Interviewer: The binder covers a largely helical surface of the copper-sensing transcriptional repressor CsoR, where hydrophobic side chains lie among charged ones.

The target is MTTASEEEIRKVVNRLKRARGQLSAVIDAMETEADCRDVVIQLAAVGKAIDRAGFAVISTALRTCVSSDEQTDEDAPTLAELEKLFLTLA

The starting design, a 93-residue minibinder, is MSREEALRALISHAEEGEREIVELEKASKGSKDPPRVARIINAAVDFFESEAKEVLELADPDDPLAIEARVVLDRLRRVRRRVNRYVERRARS

The two are predicted to dock like this:
């Protein structure tokens, strides 16, 4: 695992931590009977943040995959598998 | 979080997404499967385009957020055109 890979993983983890906090706030708002469209918009933003973190994870793997001239690691996902994962997110 | 803050977060996510797509595009030069790379990039562009379009539906037309969403949308469309041209060039060699 390279230093660049570690930094990119950290960025994804930070996005997930932020989304977790936002989700907690939405839950609290719903539990206190807050009833406004702001809660729905906030929930939509949380969903997109989670999807964005998923894209970042797959994007990191994609960049590694397309940069390599050889696919020597049998446990590493193929480009075709990564494409399928992207379509699942979209 | 306010409504305005949530909309700004959606645009920020689309902007970060565009930057990540650009990095993927750079890393993918010389790929042995350019059509598949293009399909992947186009799928990602479609995802973030939909996010920017949602902001346009929710924000007032004169809102700075709508302007930002159109800028991100333009950037995403430029990526699509660029990657499609790259694939066409690779197919001709």
């Amino acid at each position: 695992m390279t230093t660049a890979s570690e930094e990119e993983i950290r960025k994804v983890v930070n996005r997930l931590k932020r989304a977790r906090g936002q989700l907690s706030a939405v839950i609290d708002a719903m539990e206190t009977e807050a009833d406004c469209r702001d809660v729905v918009i906030q929930l939509a933003a949380v969903g997109k943040a989670i999807d964005r973190a998923g894209f970042a994870v797959i994007s990191t793997a994609l960049r590694t995959c397309v940069s390599s001239d050889e696919q020597t690691d049998e446990d590493a996902p193929t480009l075709a598998e990564l494409e399928k994962l992207f379509l699942t997110l979209a | 979080m306010s409504r305005e803050e949530a909309l700004r977060a959606l645009i920020s996510h689309a902007e970060e997404g565009e930057r990540e797509i650009v990095e993927l595009e750079k890393a993918s030069k010389g790929s042995k499967d350019p059509p598949r790379v293009a399909r992947i990039i186009n799928a990602a562009v479609d995802f973030f385009e939909s996010e920017a379009k949602e902001v346009l539906e929710l924000a007032d037309p004169d809102d700075p957020l709508a302007i930002e969403a159109r800028v991100v949308l333009d950037r995403l469309r430029r990526v699509r055109r660029r990657v499609n041209r790259y694939v066409e060039r690779r197919a001709r060699s």

How do they meet?

Designer: The binder's first helix runs from the target's Ile41 past Phe55 to Val66. Its second helix also reaches Phe55, along with the target's Leu79, Glu83 and Phe86. All structures here are models, so every effect on binding is a prediction, not a measurement.

Interviewer: What happens with Arg36His/Ile40Val in the binder?

Designer: Predicted binding is reduced, so the starting design stays. In its second helix, Arg36 forms a salt bridge with the target's Glu83, and Ile40 rests against the target's Leu62, Leu79 and Glu83. Shortening both may loosen this end, but the variant cannot be placed reliably enough to tell.

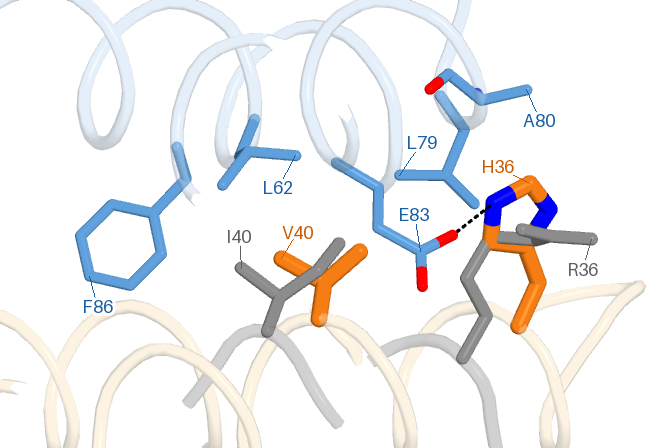
Ile40Val and Arg36His near the target's Leu62, Leu79 and Glu83, with old side chains gray, new ones orange and target residues blue. Each close-up shows one of several predicted models, with close polar atoms joined by dashes; only those that persist from model to model count as bonds in the text.

Interviewer: And Leu10Met/Gly17Ala/Ala43Met?

Designer: The modelled interaction gets much stronger, and all three carry forward. On the first helix, Met10 keeps leucine's contacts with the target's Ala45 and Lys48, while Ala17, like glycine, only grazes the target here. On the second, Ala43 hardly reaches the target's Leu87, whereas Met43 lies against both Leu87 and Phe86. Covering that hydrophobic patch plausibly helps, as may alanine's preference for helices, though their shares are unknown.

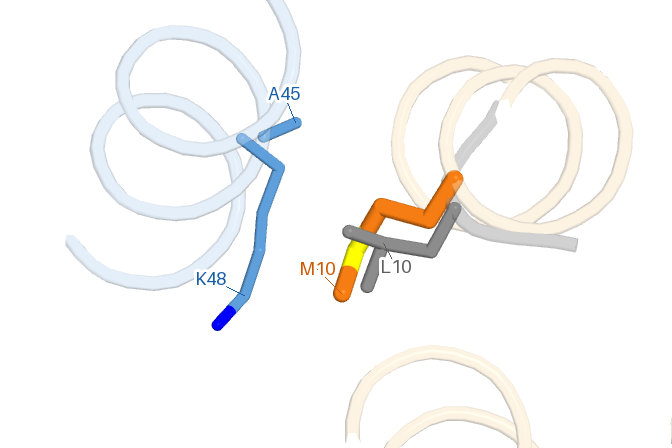
Leu10Met beside the target's Ala45 and Lys48.

Interviewer: How does Glu23Asp/Arg39Tyr/Phe48Tyr compare with that design?

Designer: It is expected to reduce affinity sharply and is dropped. The binder's Glu23 only skims the target's Arg63, but Arg39 pairs with the target's Glu83, and Phe48 sits against the target's Phe55. The tyrosines remove a charge and add a hydroxyl at a hydrophobic contact. Either could matter; the variant's placement is too uncertain to say.

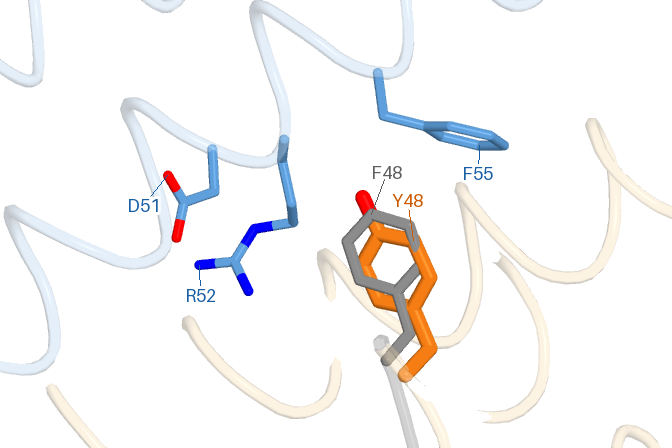
Phe48Tyr with the target's Asp51, Arg52 and Phe55.

Interviewer: What about Leu7Met/Met43Lys/Phe48Tyr?

Designer: These are predicted to be very harmful, and none is kept. The binder's Met7 loses leucine's faint touch on the target's Ile41. Lys43 still meets the target's Phe86 and Leu87, but brings a charge to an oily patch. Tyr48 contacts the target's Arg52 instead of Phe55. Either of the last two could weaken the hydrophobic contacts.

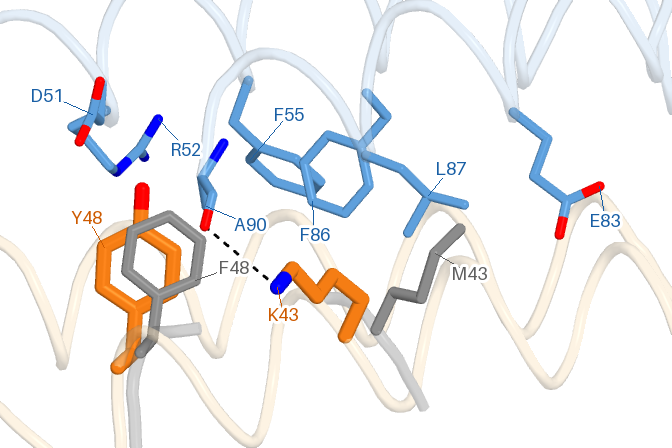
Met43Lys and Phe48Tyr near the target's Arg52, Phe55, Phe86 and Leu87.

Interviewer: What does Arg36Tyr/Glu54Gln do?

Designer: Predicted binding is essentially unchanged, so the best design so far stands. The binder's Tyr36 still touches the target's Leu79 and swaps arginine's salt bridge to Glu83 for a hydrogen bond. Gln54, farther along the second helix, makes the same swap with the target's Lys48. Neutral polar partners appear adequate at both sites.

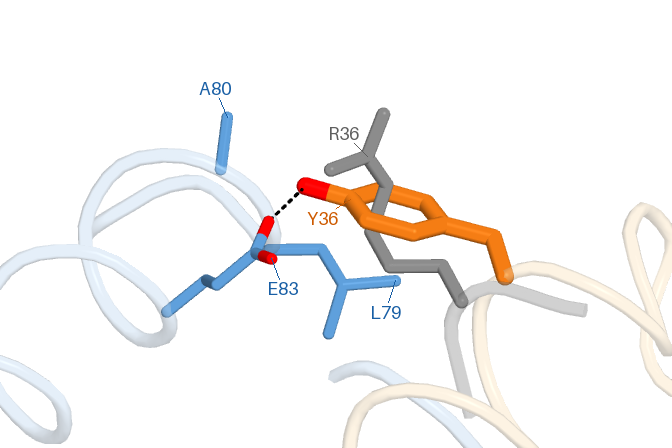
Arg36Tyr beside the target's Leu79, Ala80 and Glu83.

Interviewer: And Glu16Leu/Asp33Ala/Ala44Arg?

Designer: The set is predicted to destabilize the complex greatly and is discarded. Leucine cannot keep the binder's Glu16 salt bridge to the target's Arg15, while Asp33, in a binder loop, has little contact to lose. Ala44 fits against the target's Phe55 and Phe86, where a long, charged arginine may lack room. Without a dependable model of this complex, that remains an inference.

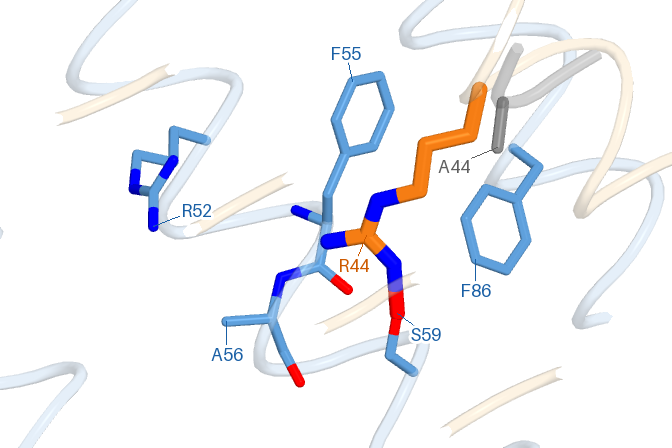
Ala44Arg near the target's Phe55 and Phe86.

Interviewer: Where does Glu20Asp/Arg36Gln lead?

Designer: It is expected to enhance affinity and becomes the best design so far. In the binder's first helix, Glu20 pairs with the target's Arg63; the shorter Asp20 pairs with Arg52 instead, still touching Phe55. Gln36 gives up contact with the target's Ala80, stays against Leu79 and hydrogen-bonds to Glu83. The redirected salt bridge may help, but the replacements arrive together.

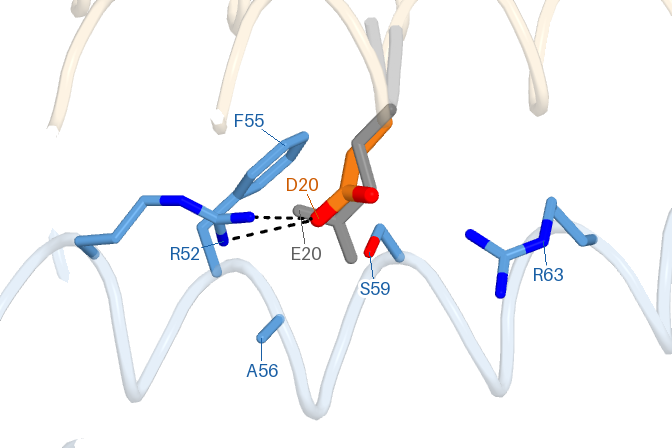
Glu20Asp among the target's Arg52, Phe55 and Arg63.

Interviewer: How about Glu16Tyr/Phe47Arg?

Designer: The modelled interaction gets weaker, so neither stays. The binder's Tyr16 touches the target's Arg15 and Arg52 but loses glutamate's salt bridges to them. Phe47 covers the target's Asp51, Phe86 and Ala90, whereas Arg47 offers just a hydrogen bond to the target's Leu89 backbone. The binder's Ala17 also loses the contact it has by now with the target's Phe55. Both charge pairing and packing seem to suffer.

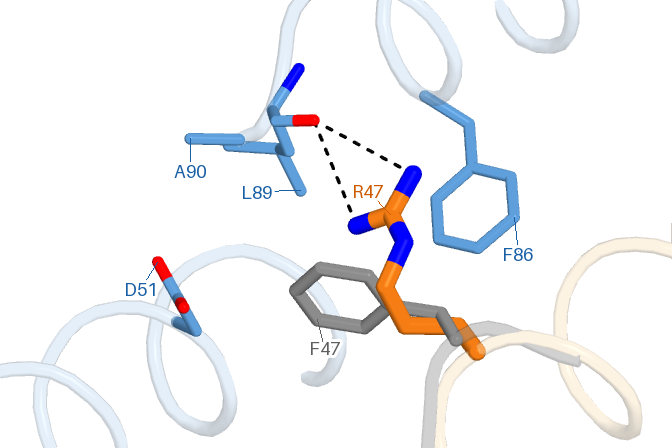
Phe47Arg with the target's Asp51, Phe86, Leu89 and Ala90.

Interviewer: What comes of Leu24Ile/Glu51Thr?

Designer: Predicted binding is improved, and both are adopted. The binder's Ile24 keeps leucine's contacts with the target's Leu62 and Arg63 and adds Ser59, which the binder's Asp20 now touches too. Thr51 stays against the target's Lys48 while removing a negative charge near the target's Asp51. Better fit and less repulsion may outweigh small losses at the binder's Glu16 and Ala27.

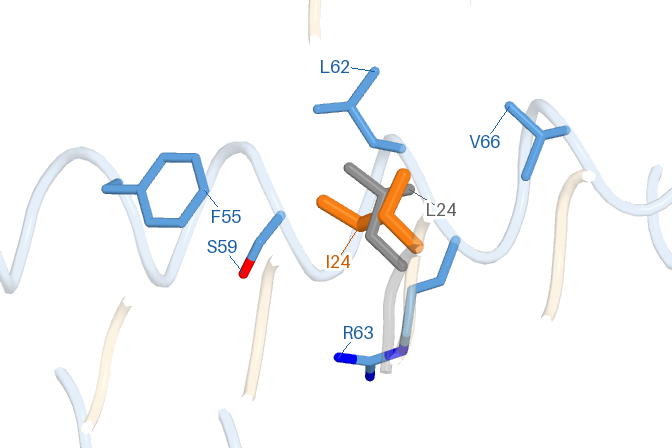
Leu24Ile beside the target's Ser59, Leu62 and Arg63.

Interviewer: And Pro35Glu/Ser50Arg?

Designer: This pair is predicted to be helpful and is carried forward. Neither position, both in the binder's second helix, touches the target consistently before or after, so contacts do not explain the gain. An effect on the helix itself is possible.

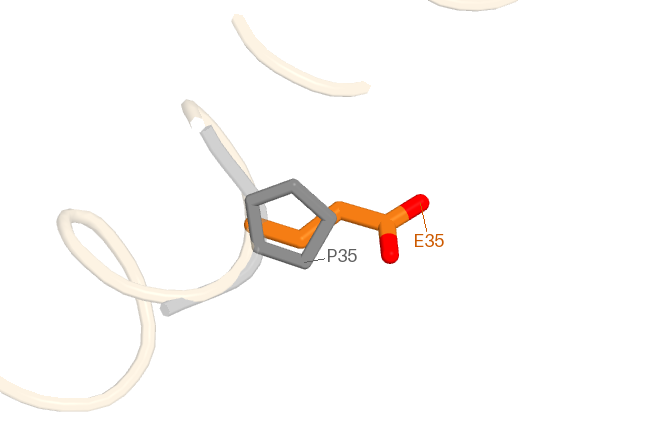
Pro35Glu, with no target residue close enough to be drawn.

Interviewer: What is the outcome of Phe48Tyr/Lys53Asp?

Designer: Predicted binding is greatly reduced, and the pair is rejected. The binder's Tyr48 only brushes the target's Phe55, where phenylalanine packs well, and Ile24 loses the target's Arg63. Position 53 makes no lasting target contact either way. Every variant with Phe48Tyr fares much worse, suggesting its hydroxyl fits poorly, although it never appears alone.

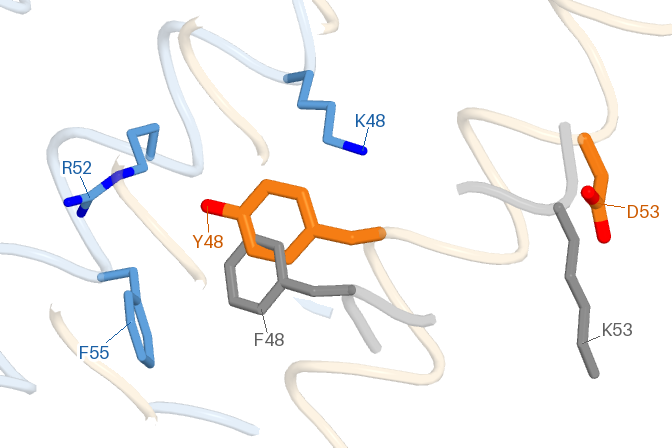
Phe48Tyr and Lys53Asp, shown with the target's Lys48, Arg52 and Phe55.

Interviewer: What about going back with Ala17Gly/Gln36Arg?

Designer: That is predicted to destabilize the complex, so Ala17 and Gln36 remain. The binder's Arg36 regains its salt bridge to the target's Glu83. However, Gly17 lacks alanine's methyl group against the target's Phe55, and Asp20 loses a hydrogen bond to the target's Ser59. The restored charge pair apparently cannot compensate.

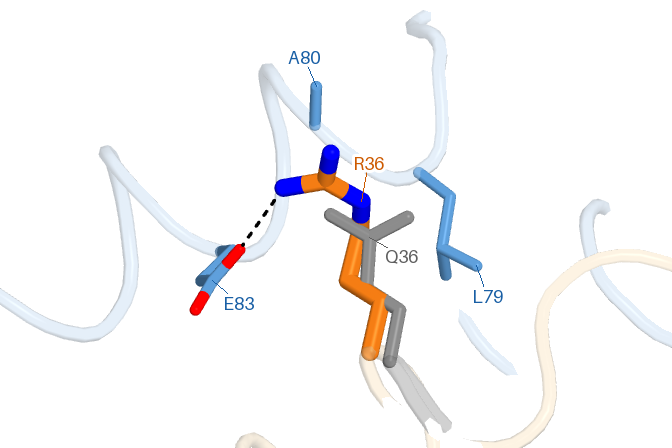
Gln36Arg beside the target's Leu79, Ala80 and Glu83.

Interviewer: And Ala17Gly/Asp20Glu?

Designer: Expected affinity falls here too, and neither is kept. The binder's Glu20 preserves aspartate's bonds to the target's Arg52 and Ser59, while Gly17 again pulls away from the target's Phe55. Glycine is common to both reversals, which points to the lost methyl group or a floppier helix, without isolating either.

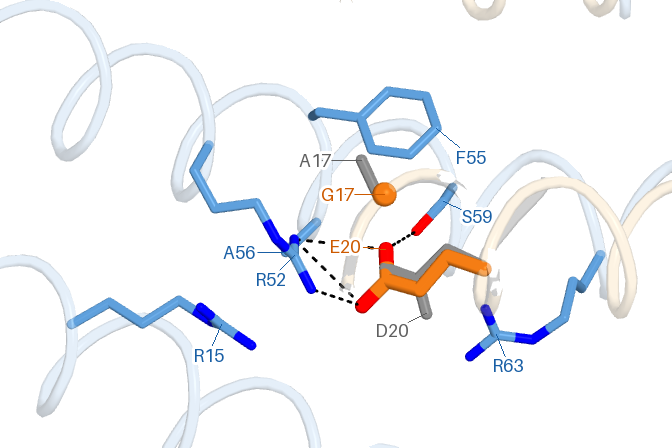
Asp20Glu and Ala17Gly near the target's Arg52, Phe55 and Ser59.

Interviewer: How does Met1Arg/Ile21Met fare?

Designer: It is predicted to be harmful and is set aside. At the binder's tip, Met1 lies against the target's Gln22 and Gln42, with a backbone hydrogen bond to Gln42; Arg1 finds no stable contact. Met21 touches the target's Phe55 as isoleucine does. The detached tip may be responsible, though the binder's Asp20 and Thr51 also lose hydrogen bonds.

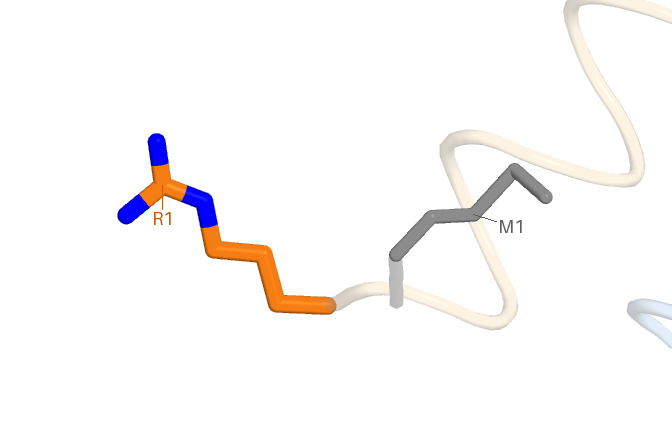
Met1Arg, with the old binder laid onto the new pose and no target residue close enough to be drawn.

Interviewer: What follows from Ala27Arg/Glu54Tyr?

Designer: The modelled interaction weakens, leaving the best design so far in place. The binder's Ala27 barely reaches the target, while Arg27 presses against the target's Arg63, bringing positive charges together. Tyr54 touches the target's Ala44 but gives up the salt bridge to Lys48. Repulsion could contribute, as could leaving that lysine without a bond from position 54, which glutamine did supply.

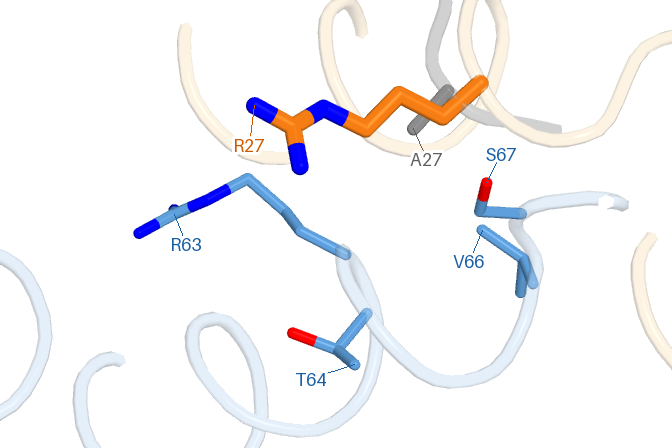
Ala27Arg near the target's Arg63, Val66 and Ser67.

Interviewer: And His13Asp/Ser28Gly?

Designer: They are expected to reduce affinity and are not retained. In the binder's first helix, His13 spans the target's Lys48, Ala49 and Arg52, whereas Asp13 reaches only Arg52 and forms no salt bridge. Gly28 loses most of serine's contact with the target's Val66. The smaller side chains probably cover too little surface.

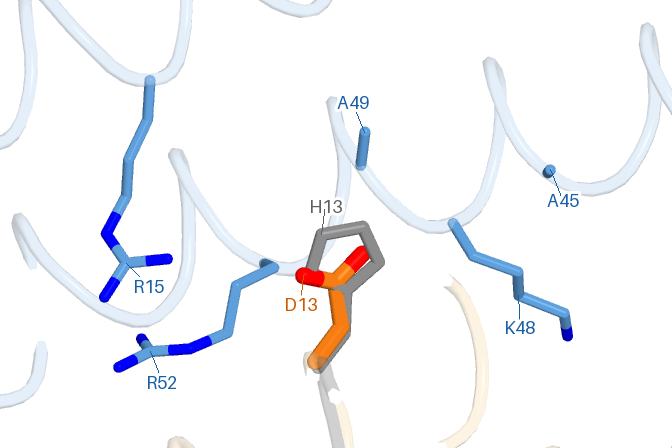
His13Asp among the target's Lys48, Ala49 and Arg52.

Interviewer: What does Gln36Leu/Arg39Asn do?

Designer: The pair is predicted to be harmless, but brings no gain and is not adopted. The binder's Leu36 still rests on the target's Leu79 without bonding to Glu83, and Asn39 scarcely reaches Glu83. Polar bonds to that target glutamate therefore seem dispensable in this design.

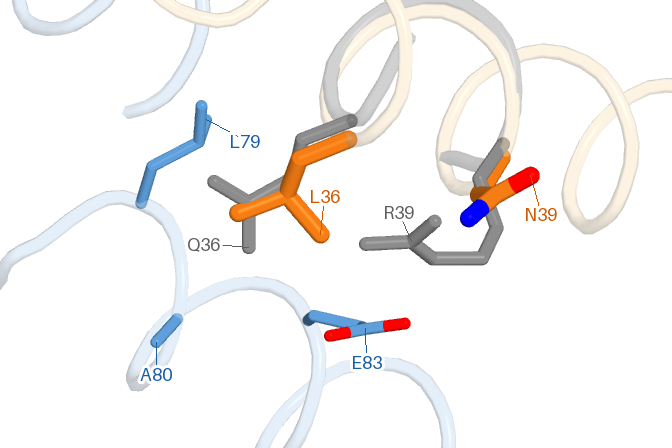
Gln36Leu and Arg39Asn near the target's Leu79 and Glu83.

Interviewer: Which design is best overall?

Designer: The one combining Leu10Met/Gly17Ala/Ala43Met, Glu20Asp/Arg36Gln, Leu24Ile/Glu51Thr and Pro35Glu/Ser50Arg. Its interface is modelled with confidence, and its predicted binding is far stronger than at the start.

Its sequence is MSREEALRAMISHAEEAERDIVEIEKASKGSKDPEQVARIINMAVDFFERTAKEVLELADPDDPLAIEARVVLDRLRRVRRRVNRYVERRARS

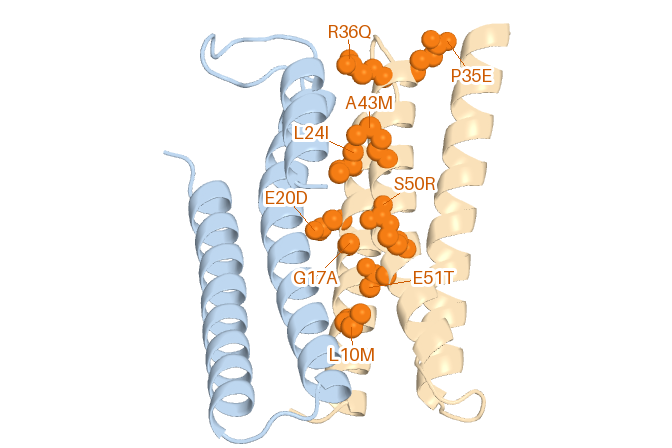
The final complex, with the target pale blue, the binder pale orange and side chains that differ from the start as orange spheres.

Interviewer: So what does this target want from a binder?

Designer: The predictions favor hydrophobic cover over the target's Phe55, Leu62, Phe86 and Leu87. On the binder, that means small alanines at 17 and 44, isoleucines at 21, 24 and 40, methionine at 43, and phenylalanines at 47 and 48. The binder's Met1, Met10 and His13 extend the contact.

They also favor acidic side chains at binder positions 16 and 20, facing the target's Arg15 and Arg52, and neutral threonine at 51, near the target's Asp51. Binder position 36 accepts varied side chains that reach the target's Leu79.

They disfavor tyrosine at binder position 48, glycine at 17, and positive charges at 1, 27, 43, 44 or 47. Since replacements always come in groups, each preference is an inference.